The target, a GCN5-related N-acetyltransferase, has the sequence: MTPILRTTELIDIDKITALNCMSNPFPWSDRLIKESILNRVSWVLESTSNDSDDGKVVAWLVASSICGQSELELVLVDKAERRKGYAESLLLVWKQWALEHQHDELQLEVRESNNGAIRLYKKMGFEEVGRRKNYYTNDSGKEAACLMSLFLK

The starting antibody Fv has the sequence: VH: QVQLVESGPEMRKPGESLKISCKTSGYSLLYDNVAWVRQLPGKGLQWMGIIYPLFREARYHPSVQGHVTMSTDSSLTTAYLQWSSLKASDTGIYYCARFRLSYTSDDARFSWGQGTLVTVSS VL: DIQLTQSPDSLAVSLGERATINCKSSQSLLSSRSQKNYLAWYQHKSGQPPKLLFFWASTRASGVSDRFSGSGSGTDFTLTIDNLQAEDVALYYCQHIGYYTGNFGQGTKLEIK

Folding the sequences together gives this model.
Amino acid sequence: MTPILRTTELIDIDKITALNCMSNPFPWSDRLIKESILNRVSWVLESTSNDSDDGKVVAWLVASSICGQSELELVLVDKAERRKGYAESLLLVWKQWALEHQHDELQLEVRESNNGAIRLYKKMGFEEVGRRKNYYTNDSGKEAACLMSLFLK
Amino acid sequence: QVQLVESGPEMRKPGESLKISCKTSGYSLLYDNVAWVRQLPGKGLQWMGIIYPLFREARYHPSVQGHVTMSTDSSLTTAYLQWSSLKASDTGIYYCARFRLSYTSDDARFSWGQGTLVTVSS
Amino acid sequence: DIQLTQSPDSLAVSLGERATINCKSSQSLLSSRSQKNYLAWYQHKSGQPPKLLFFWASTRASGVSDRFSGSGSGTDFTLTIDNLQAEDVALYYCQHIGYYTGNFGQGTKLEIK
């Protein structure tokens, strides 16, 4: 079933919390989820089989916006709903929103080991602009962040 | 503000193709939708379906499934309704409409095109 | 698929009197999550696009006279027009506002008696 795109609203907290719990390897706290809905830009993809609001949130993207720059803070896709282009769709929405709101640059940080996400970001036009050693924690210790930017001007 | 402007009246014969348009302004089709509603002679308003431009996918009412195609242009400013083979029973008025659901209710927005008269006769 | 049945199919009411139009849904339109009924009411006059009267069953759209009211919940909904005026002569429709579908009732023709 094709999901519905919506701007995130407070009523979505329970479904976003479920997505975060089940599908985020580094879950956000409930407080951070609530703060993000209130203070950041974000979008949900919502899926239902009954033509009603009794379905679930299958994807969520959150970004900040400061002084013409927007930074991706999280993109989640339900583990059972992956490989359907949902992350790419939400990234496209974010890029369009940033263009309409006069942004110069999109920014993100991603684990250097996350080759799938890095390939997606490059497909979207992001370029690697740096790395930060020992930025992320993993099971075997620490790993670097890959810093990427998409220049809109 | 938000406007939906449809293409002008059309006259066709049965079996001919037709593509009518709904040009939007004041919002982006990327994160919104366009529905099509028709009124056949002597009938009430009939939901035809809705397109979600983000996925380029449409949901059709069963009465028109397989008979019409809904699409958008690459710039996401125009929605289309098209027939590969018109029937006389397709004669009617075709509206495009924007339906936007929001739980905050005051942001619910309903905008309609002016309607396109389609006449299909021998 | 949600089906809406309006009653009556046509209605004649004297100027200044009350007109009542009912809409019955094949399934409940009330969301337990949002507590909103996913139903709208429209007025449709010849040569014009439909005009939204109410959404969420009872929330008045901008520019709609307070002579109109929408009520009901679940499967049974009512549009009421008090102090009927000549300009109220039109077709009236209820619509389910679903995520993927937006089926209309068959319509009710309102005339002056």
């Amino acid at each position: 079933m094709t999901p519905i795109l919506r701007t995130t609203e407070l009523i979505d907290i329970d479904k976003i919390t479920a997505l975060n719990c089940m599908s985020n390897p580094f879950p956000w706290s409930d407080r951070l989820i609530k703060e993000s809905i209130l203070n950041r830009v974000s979008w949900v993809l919502e899926s239902t089989s009954n033509d009603s609001d009794d379905g679930k949130v299958v994807a969520w993207l959150v970004a900040s916006s400061i002084c013409g720059q927007s930074e991706l803070e999280l993109v989640l896709v339900d583990k059972a709903e992956r490989r359907k282009g949902y992350a790419e769709s939400l990234l496209l929405v974010w890029k369009q929103w940033a263009l309409e709101h006069q942004h110069d640059e999109l920014q993100l940080e991603v684990r250097e080991s996350n080759n799938g996400a890095i390939r997606l970001y490059k497909k979207m036009g992001f370029e690697e602009v740096g790395r930060r050693k020992n930025y992320y924690t993993n099971d075997s210790g620490k790993e670097a962040a890959c810093l990427m930017s998409l220049f809109l001007k | 503000q938000v406007q939906l402007v449809e293409s002008g009246p059309e006259m066709r014969k049965p079996g001919e193709s037709l593509k009518i348009s709904c040009k939007t302004s004041g919002y982006s089709l990327l994160y919104d939708n366009v529905a099509w509603v028709r009124q056949l002679p002597g009938k009430g308003l009939q939901w035809m379906g809705i397109i979600y431009p983000l996925f380029r996918e449409a949901r059709y009412h069963p009465s028109v499934q397989g008979h019409v195609t809904m699409s958008t242009d690459s710039s996401l400013t125009t929605a289309y309704l098209q027939w590969s083979s018109l029937k006389a029973s397709d004669t009617g008025i075709y509206y495009c409409a924007r339906f936007r659901l929001s739980y905050t209710s005051d942001d619910a927005r309903f905008s309609w095109g002016q309607g396109t008269l389609v006449t299909v006769s021998s | 698929d949600i089906q809406l049945t309006q009653s009556p199919d046509s209605l004649a009411v004297s100027l200044g009197e009350r007109a009542t139009i009912n809409c019955k849904s094949s399934q409940s339109l009330l969301s337990s999550r949002s507590q909103k009924n996913y139903l709208a009411w429209y007025q449709h006059k010849s040569g014009q696009p439909p005009k939204l009267l109410f959404f969420w069953a009872s929330t008045r759209a901008s520019g709609v006279s307070d002579r109109f009211s929408g009520s009901g919940s679940g499967t049974d909904f009512t549009l009421t027009i008090d102090n009927l005026q000549a300009e109220d002569v039109a077709l009236y429709y209820c619509q389910h506002i679903g995520y993927y579908t937006g089926n209309f009732g068959q319509g009710t023709k309102l005339e002056i008696k």

The site spans the target's N-terminal segment (M1 to K15), an acidic strand and loop (E46 to D54), and a largely nonpolar helix face around L92 and V93. Numbering is sequential along each chain, and residues without a heavy-chain or light-chain label belong to the target. All structures and binding effects come from computation rather than experiment.

## Mutant 1

Taken as a pair, heavy-chain F55I + light-chain Y99V is predicted to bind far less tightly than the starting design. Heavy-chain F55 rests among T2, P3, L45, Y86 and S89, while light-chain Y99 covers I4 and T48 and hydrogen-bonds to E46. Smaller branched side chains probably cannot replace these rings, though no reliable pose emerges.

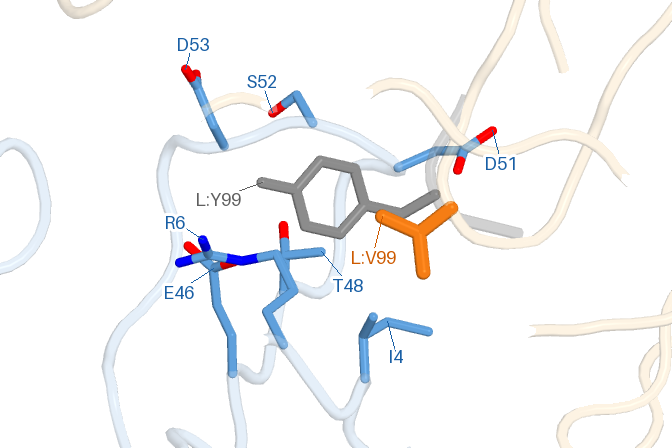
Light-chain Y99V is overlaid on the earlier pose, with the old side chain gray, the new one orange, and target residues including I4, E46 and T48 blue. In every panel, a dashed line is a polar contact in that particular model; the description keeps to bonds found in a majority of the models.

## Mutant 2

With heavy-chain Y52K + heavy-chain T104D, modelled association deteriorates sharply, and the antibody's placement becomes uncertain. Heavy-chain Y52 originally lies against I4, and heavy-chain T104 makes a backbone hydrogen bond with E9. Lysine may suit the nonpolar contact poorly, and aspartate may repel the glutamate.

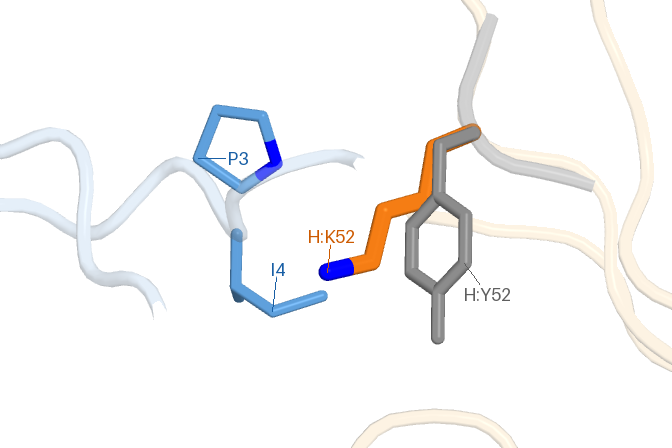
Heavy-chain Y52K is overlaid on the earlier pose beside P3 and I4.

## Mutant 3

Heavy-chain L54Q + light-chain T101Q brings a large predicted affinity loss. Heavy-chain L54 sits against L5, S89 and V93, and light-chain T101 hydrogen-bonds to D51. Glutamine may be too polar for the first position and too long for the second, but no dependable structure confirms this.

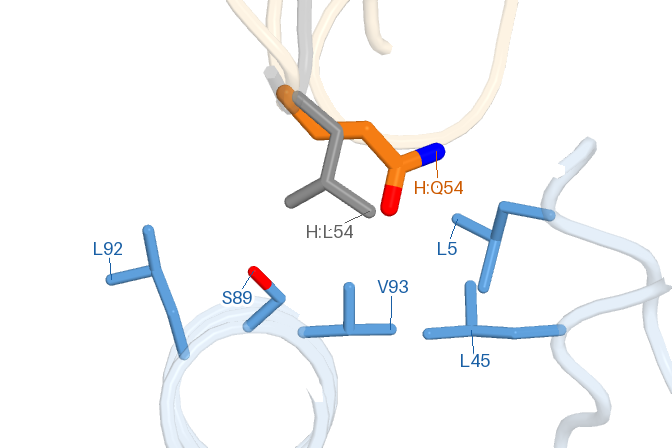
Heavy-chain L54Q is overlaid on the earlier pose near L5, S89 and V93.

## Mutant 4

The binder carrying heavy-chain T104D + light-chain R33E falls far below the starting design in computed binding. Light-chain R33 forms a salt bridge with D14 and hydrogen-bonds to the I11 backbone. The new contacts are unresolved, but added carboxylates near E9 and D14 would plausibly be repelled.

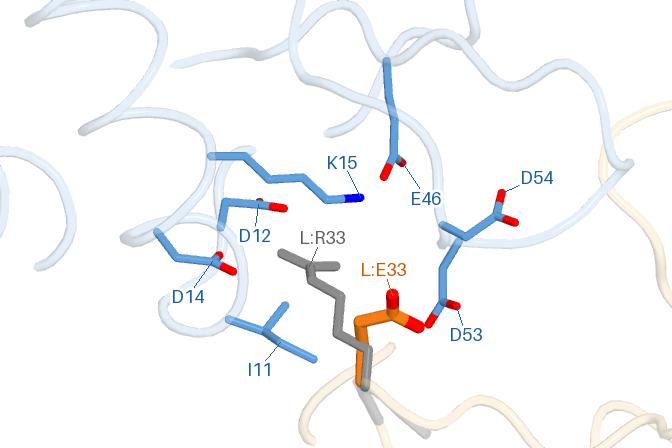
Light-chain R33E is overlaid on the earlier pose near I11, D14 and K15.

## Mutant 5

The heavy-chain L30R + light-chain R33K mutant is expected to bind much less tightly than the starting design, and it has no trustworthy pose. Arginine puts charge where leucine met L92, V93 and Q96. Lysine preserves the light-chain charge but may not reproduce the bonds to I11 and D14.

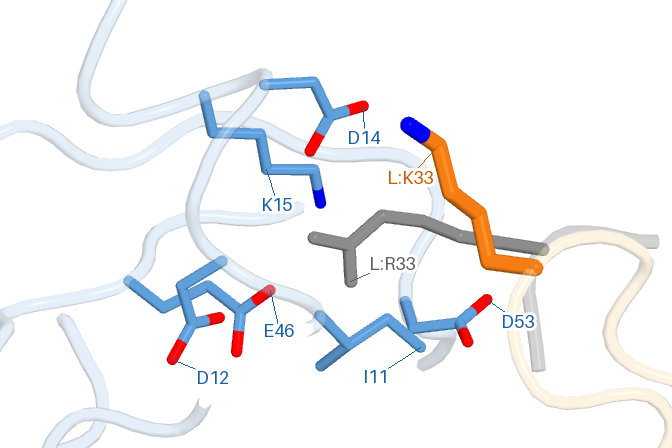
Light-chain R33K is overlaid on the earlier pose beside I11, D14 and K15.

## Mutant 6

With heavy-chain Y31S + heavy-chain Y103K, predicted association improves, and both substitutions are carried forward. The serine still touches V93 but gives up tyrosine's hydrogen bond to E100. The lysine retains contacts with R6, E9 and I11, adding a salt bridge to E46 and a hydrogen bond to the D53 backbone. These gains may outweigh its proximity to positively charged R6, although neither substitution is tested alone.

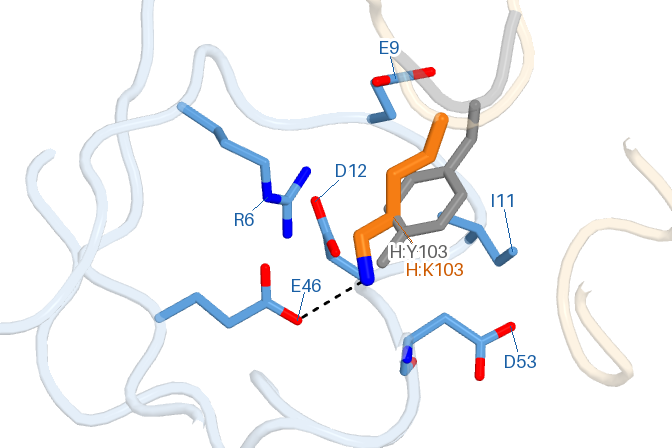
Heavy-chain Y103K appears with R6, E9, I11, E46 and D53.

## Mutant 7

For heavy-chain Y52I + heavy-chain L54D, the prediction is a large affinity loss against the best design so far. No clear binding mode emerges. Isoleucine removes the ring lying on I4, and aspartate would probably be costly to bury beside L5 and V93.

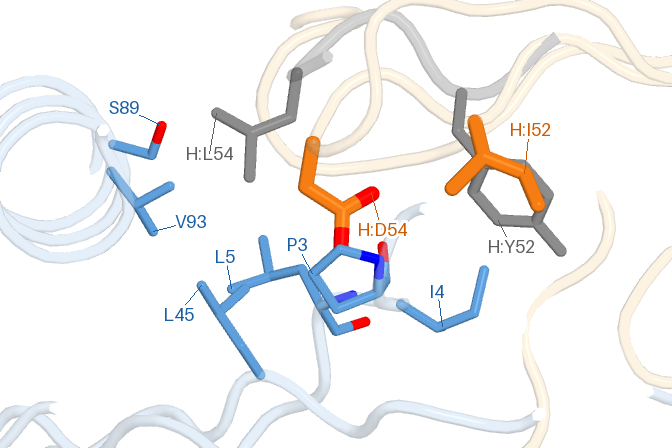
Heavy-chain Y52I + heavy-chain L54D is overlaid on the earlier pose near I4, L5 and V93.

## Mutant 8

The binder carrying heavy-chain S31P + light-chain Y100R outperforms the best design so far in modelled binding and replaces it. Proline contacts L5 where serine touched V93. Arginine preserves tyrosine's interactions with T2, I4 and D51, loses N50, and gains packing against M1 and a hydrogen bond to T48. Its long stem and polar tip seem suited to this mixed surface, but new contacts elsewhere, including heavy-chain Y27 with E100 and heavy-chain L101 with I4, may also contribute.

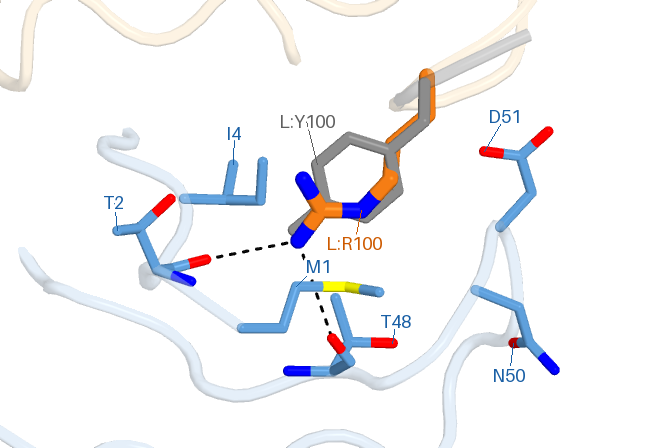
Light-chain Y100R appears with M1, T2, I4, T48 and D51.

## Mutant 9

Taken together, heavy-chain S102T + light-chain R33Y is predicted to bind far more weakly than the best design so far. The antibody docks differently: heavy-chain residue 102 exchanges its bond with E9 for one with R40, and light-chain residue 33 leaves I11, K15 and D53 for W43, W97 and H101. The contacts do not reveal which substitution drives the move.

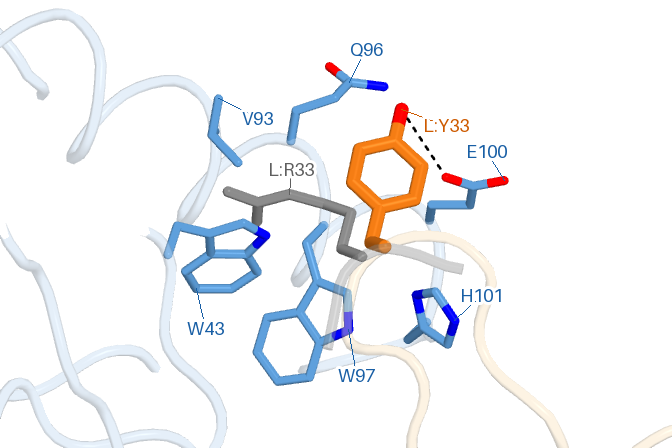
Light-chain R33Y appears near W43, W97 and H101, with the old binder overlaid on the new pose.

## Mutant 10

With heavy-chain L54V + light-chain R100H, computed association deteriorates. Valine keeps L5 and S89 but no longer reaches V93. Histidine stays against M1 and I4 but lacks arginine's hydrogen bonds to T2 and T48. Both replacements may simply be too short.

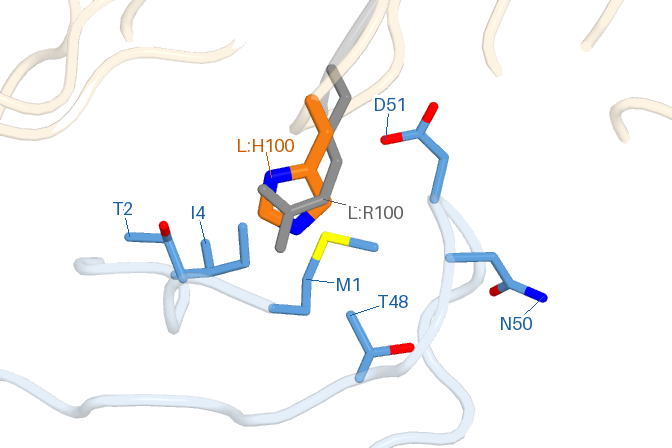
Light-chain R100H appears with M1, T2, I4 and T48.

## Mutant 11

Light-chain S31T + light-chain Y38L gives a large predicted drop in affinity. Threonine preserves serine's hydrogen bond to D53, while leucine meets D51 where tyrosine only grazed D53. These local changes explain little, though heavy-chain Y52 and heavy-chain L101 both lose I4, suggesting a wider disturbance.

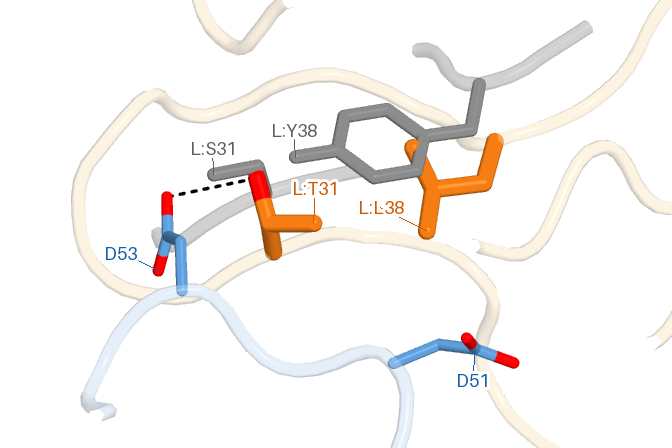
Light-chain S31T + light-chain Y38L appears beside D51 and D53.

## Mutant 12

The binder carrying heavy-chain T104S + light-chain S31D greatly underperforms the best design so far in predicted binding. Previously, heavy-chain T104 engaged E9 and I11, and light-chain S31 bonded to D53. The antibody now sits differently, with the new serine brushing L32 and the aspartate bonding to W97 and H101. Repulsion from D53 or loss of threonine's methyl group could disfavor the original arrangement.

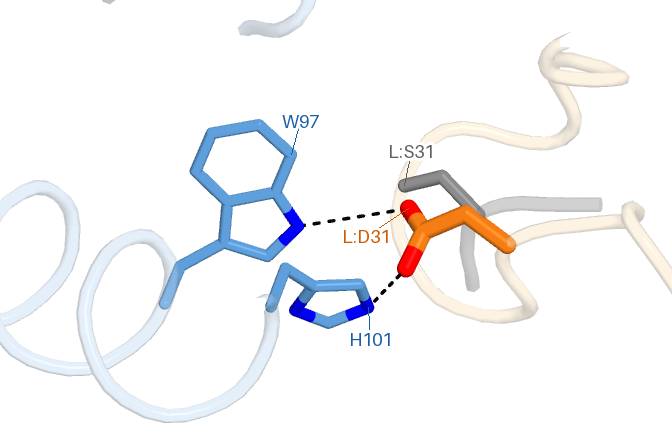
Light-chain S31D appears near W97 and H101, with the old binder overlaid on the new pose.

## Mutant 13

The heavy-chain L30P + light-chain R100L mutant is expected to bind far less tightly than the best design so far, and it cannot be placed reliably. Proline may distort the loop where leucine met L92 and V93, while the light-chain leucine cannot supply arginine's side-chain hydrogen bonds.

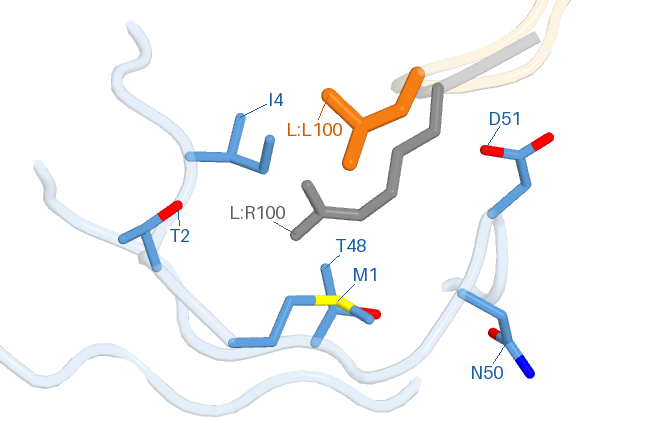
Light-chain R100L is overlaid on the earlier pose near M1, T2 and T48.

## Mutant 14

With heavy-chain Y52R + heavy-chain F55I, modelled association worsens greatly. The aromatic contacts around P3, I4 and Y86 give way to another pose, in which arginine pairs with E71 and isoleucine touches E73. The rings probably help seat the antibody at its original site.

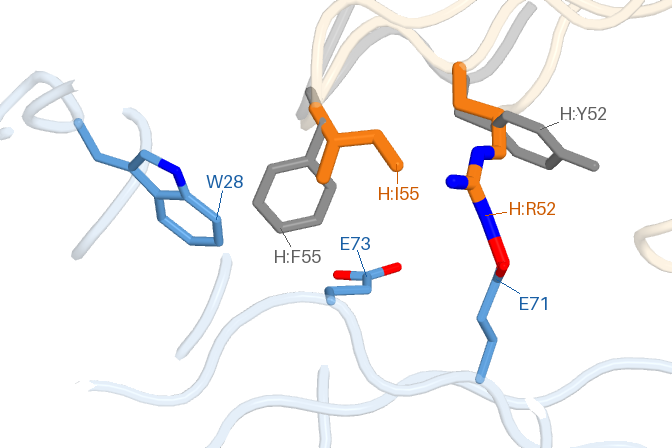
Heavy-chain Y52R + heavy-chain F55I appears near W28, E71 and E73, with the old binder overlaid on the new pose.

## Mutant 15

Heavy-chain L54V + light-chain R100Q carries a large computed affinity loss. Valine again loses V93, and glutamine keeps M1 and T2 but gives up I4, T48 and D51. Mutant 10 differs only in having histidine here and suffers less, perhaps because it retains I4 and D51.

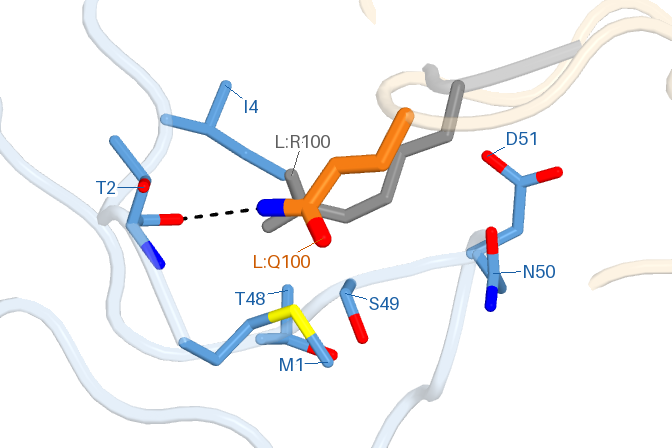
Light-chain R100Q appears with M1, T2, I4, T48 and D51.

## Mutant 16

The binder carrying heavy-chain L30F + light-chain Y99L falls far short of the best design so far in predicted binding. Phenylalanine keeps L92 and V93 and adds Q96, while the light-chain leucine keeps D51 but loses T48. The pose shifts and heavy-chain L101 leaves I4, suggesting a poorer overall fit.

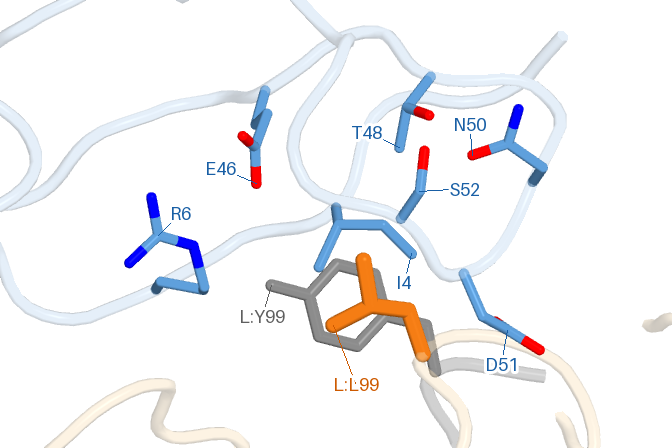
Light-chain Y99L appears with I4, T48 and D51.

## Mutant 17

Taken as a pair, heavy-chain R109Y + light-chain R33Y is predicted to bind more tightly than the best design so far, and both substitutions are kept. Light-chain Y33 preserves the contacts with I11 and K15, trades D53 for D54, and removes a positive charge beside K15. Relieved repulsion may help, yet the same substitution fares badly in mutant 9, so its partner appears to matter. Heavy-chain residue 109 makes no persistent target contact before or after, leaving its role unexplained.

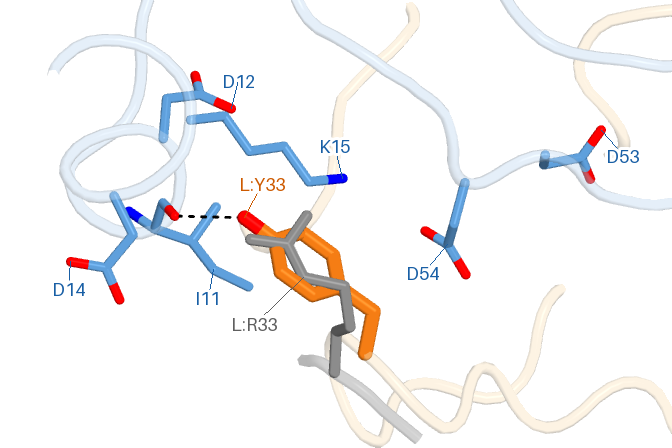
Light-chain R33Y appears with I11, K15 and D54.

## The resulting design

Mutant 17 is the best overall, with far better predicted binding than the start. It combines heavy-chain Y31P + Y103K + R109Y with light-chain R33Y + Y100R.

Its sequence is: VH: QVQLVESGPEMRKPGESLKISCKTSGYSLLPDNVAWVRQLPGKGLQWMGIIYPLFREARYHPSVQGHVTMSTDSSLTTAYLQWSSLKASDTGIYYCARFRLSKTSDDAYFSWGQGTLVTVSS VL: DIQLTQSPDSLAVSLGERATINCKSSQSLLSSYSQKNYLAWYQHKSGQPPKLLFFWASTRASGVSDRFSGSGSGTDFTLTIDNLQAEDVALYYCQHIGYRTGNFGQGTKLEIK

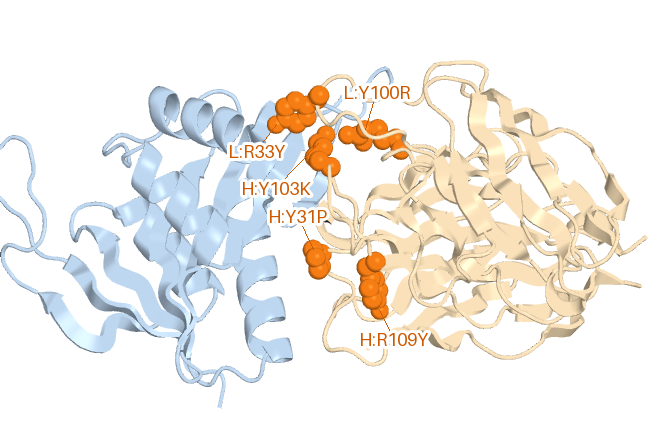
The final complex shows the target in pale blue and the binder in pale orange, with side chains that differ from the start as orange spheres.

The predictions favor a nonpolar heavy-chain surface against the target's N-terminal segment and helix face: leucines at positions 30 and 54, and aromatic rings at 52 and 55. Heavy-chain position 31 accommodates a compact proline against L5. Around the acidic strand and loop, they favor long cationic side chains, with heavy-chain K103 reaching E46 and D54 and light-chain R100 bridging T2 and T48. Heavy-chain T104 holds E9 and I11, and light-chain tyrosines at 33, 38 and 99 complete the packing.

Because the substitutions come in pairs, these individual preferences remain inferences. On that basis, the predictions argue against polar or charged residues in the nonpolar patch, aliphatic replacements for the retained rings, shorter side chains at light-chain position 100, and new acidic residues facing E9, D14 or D53.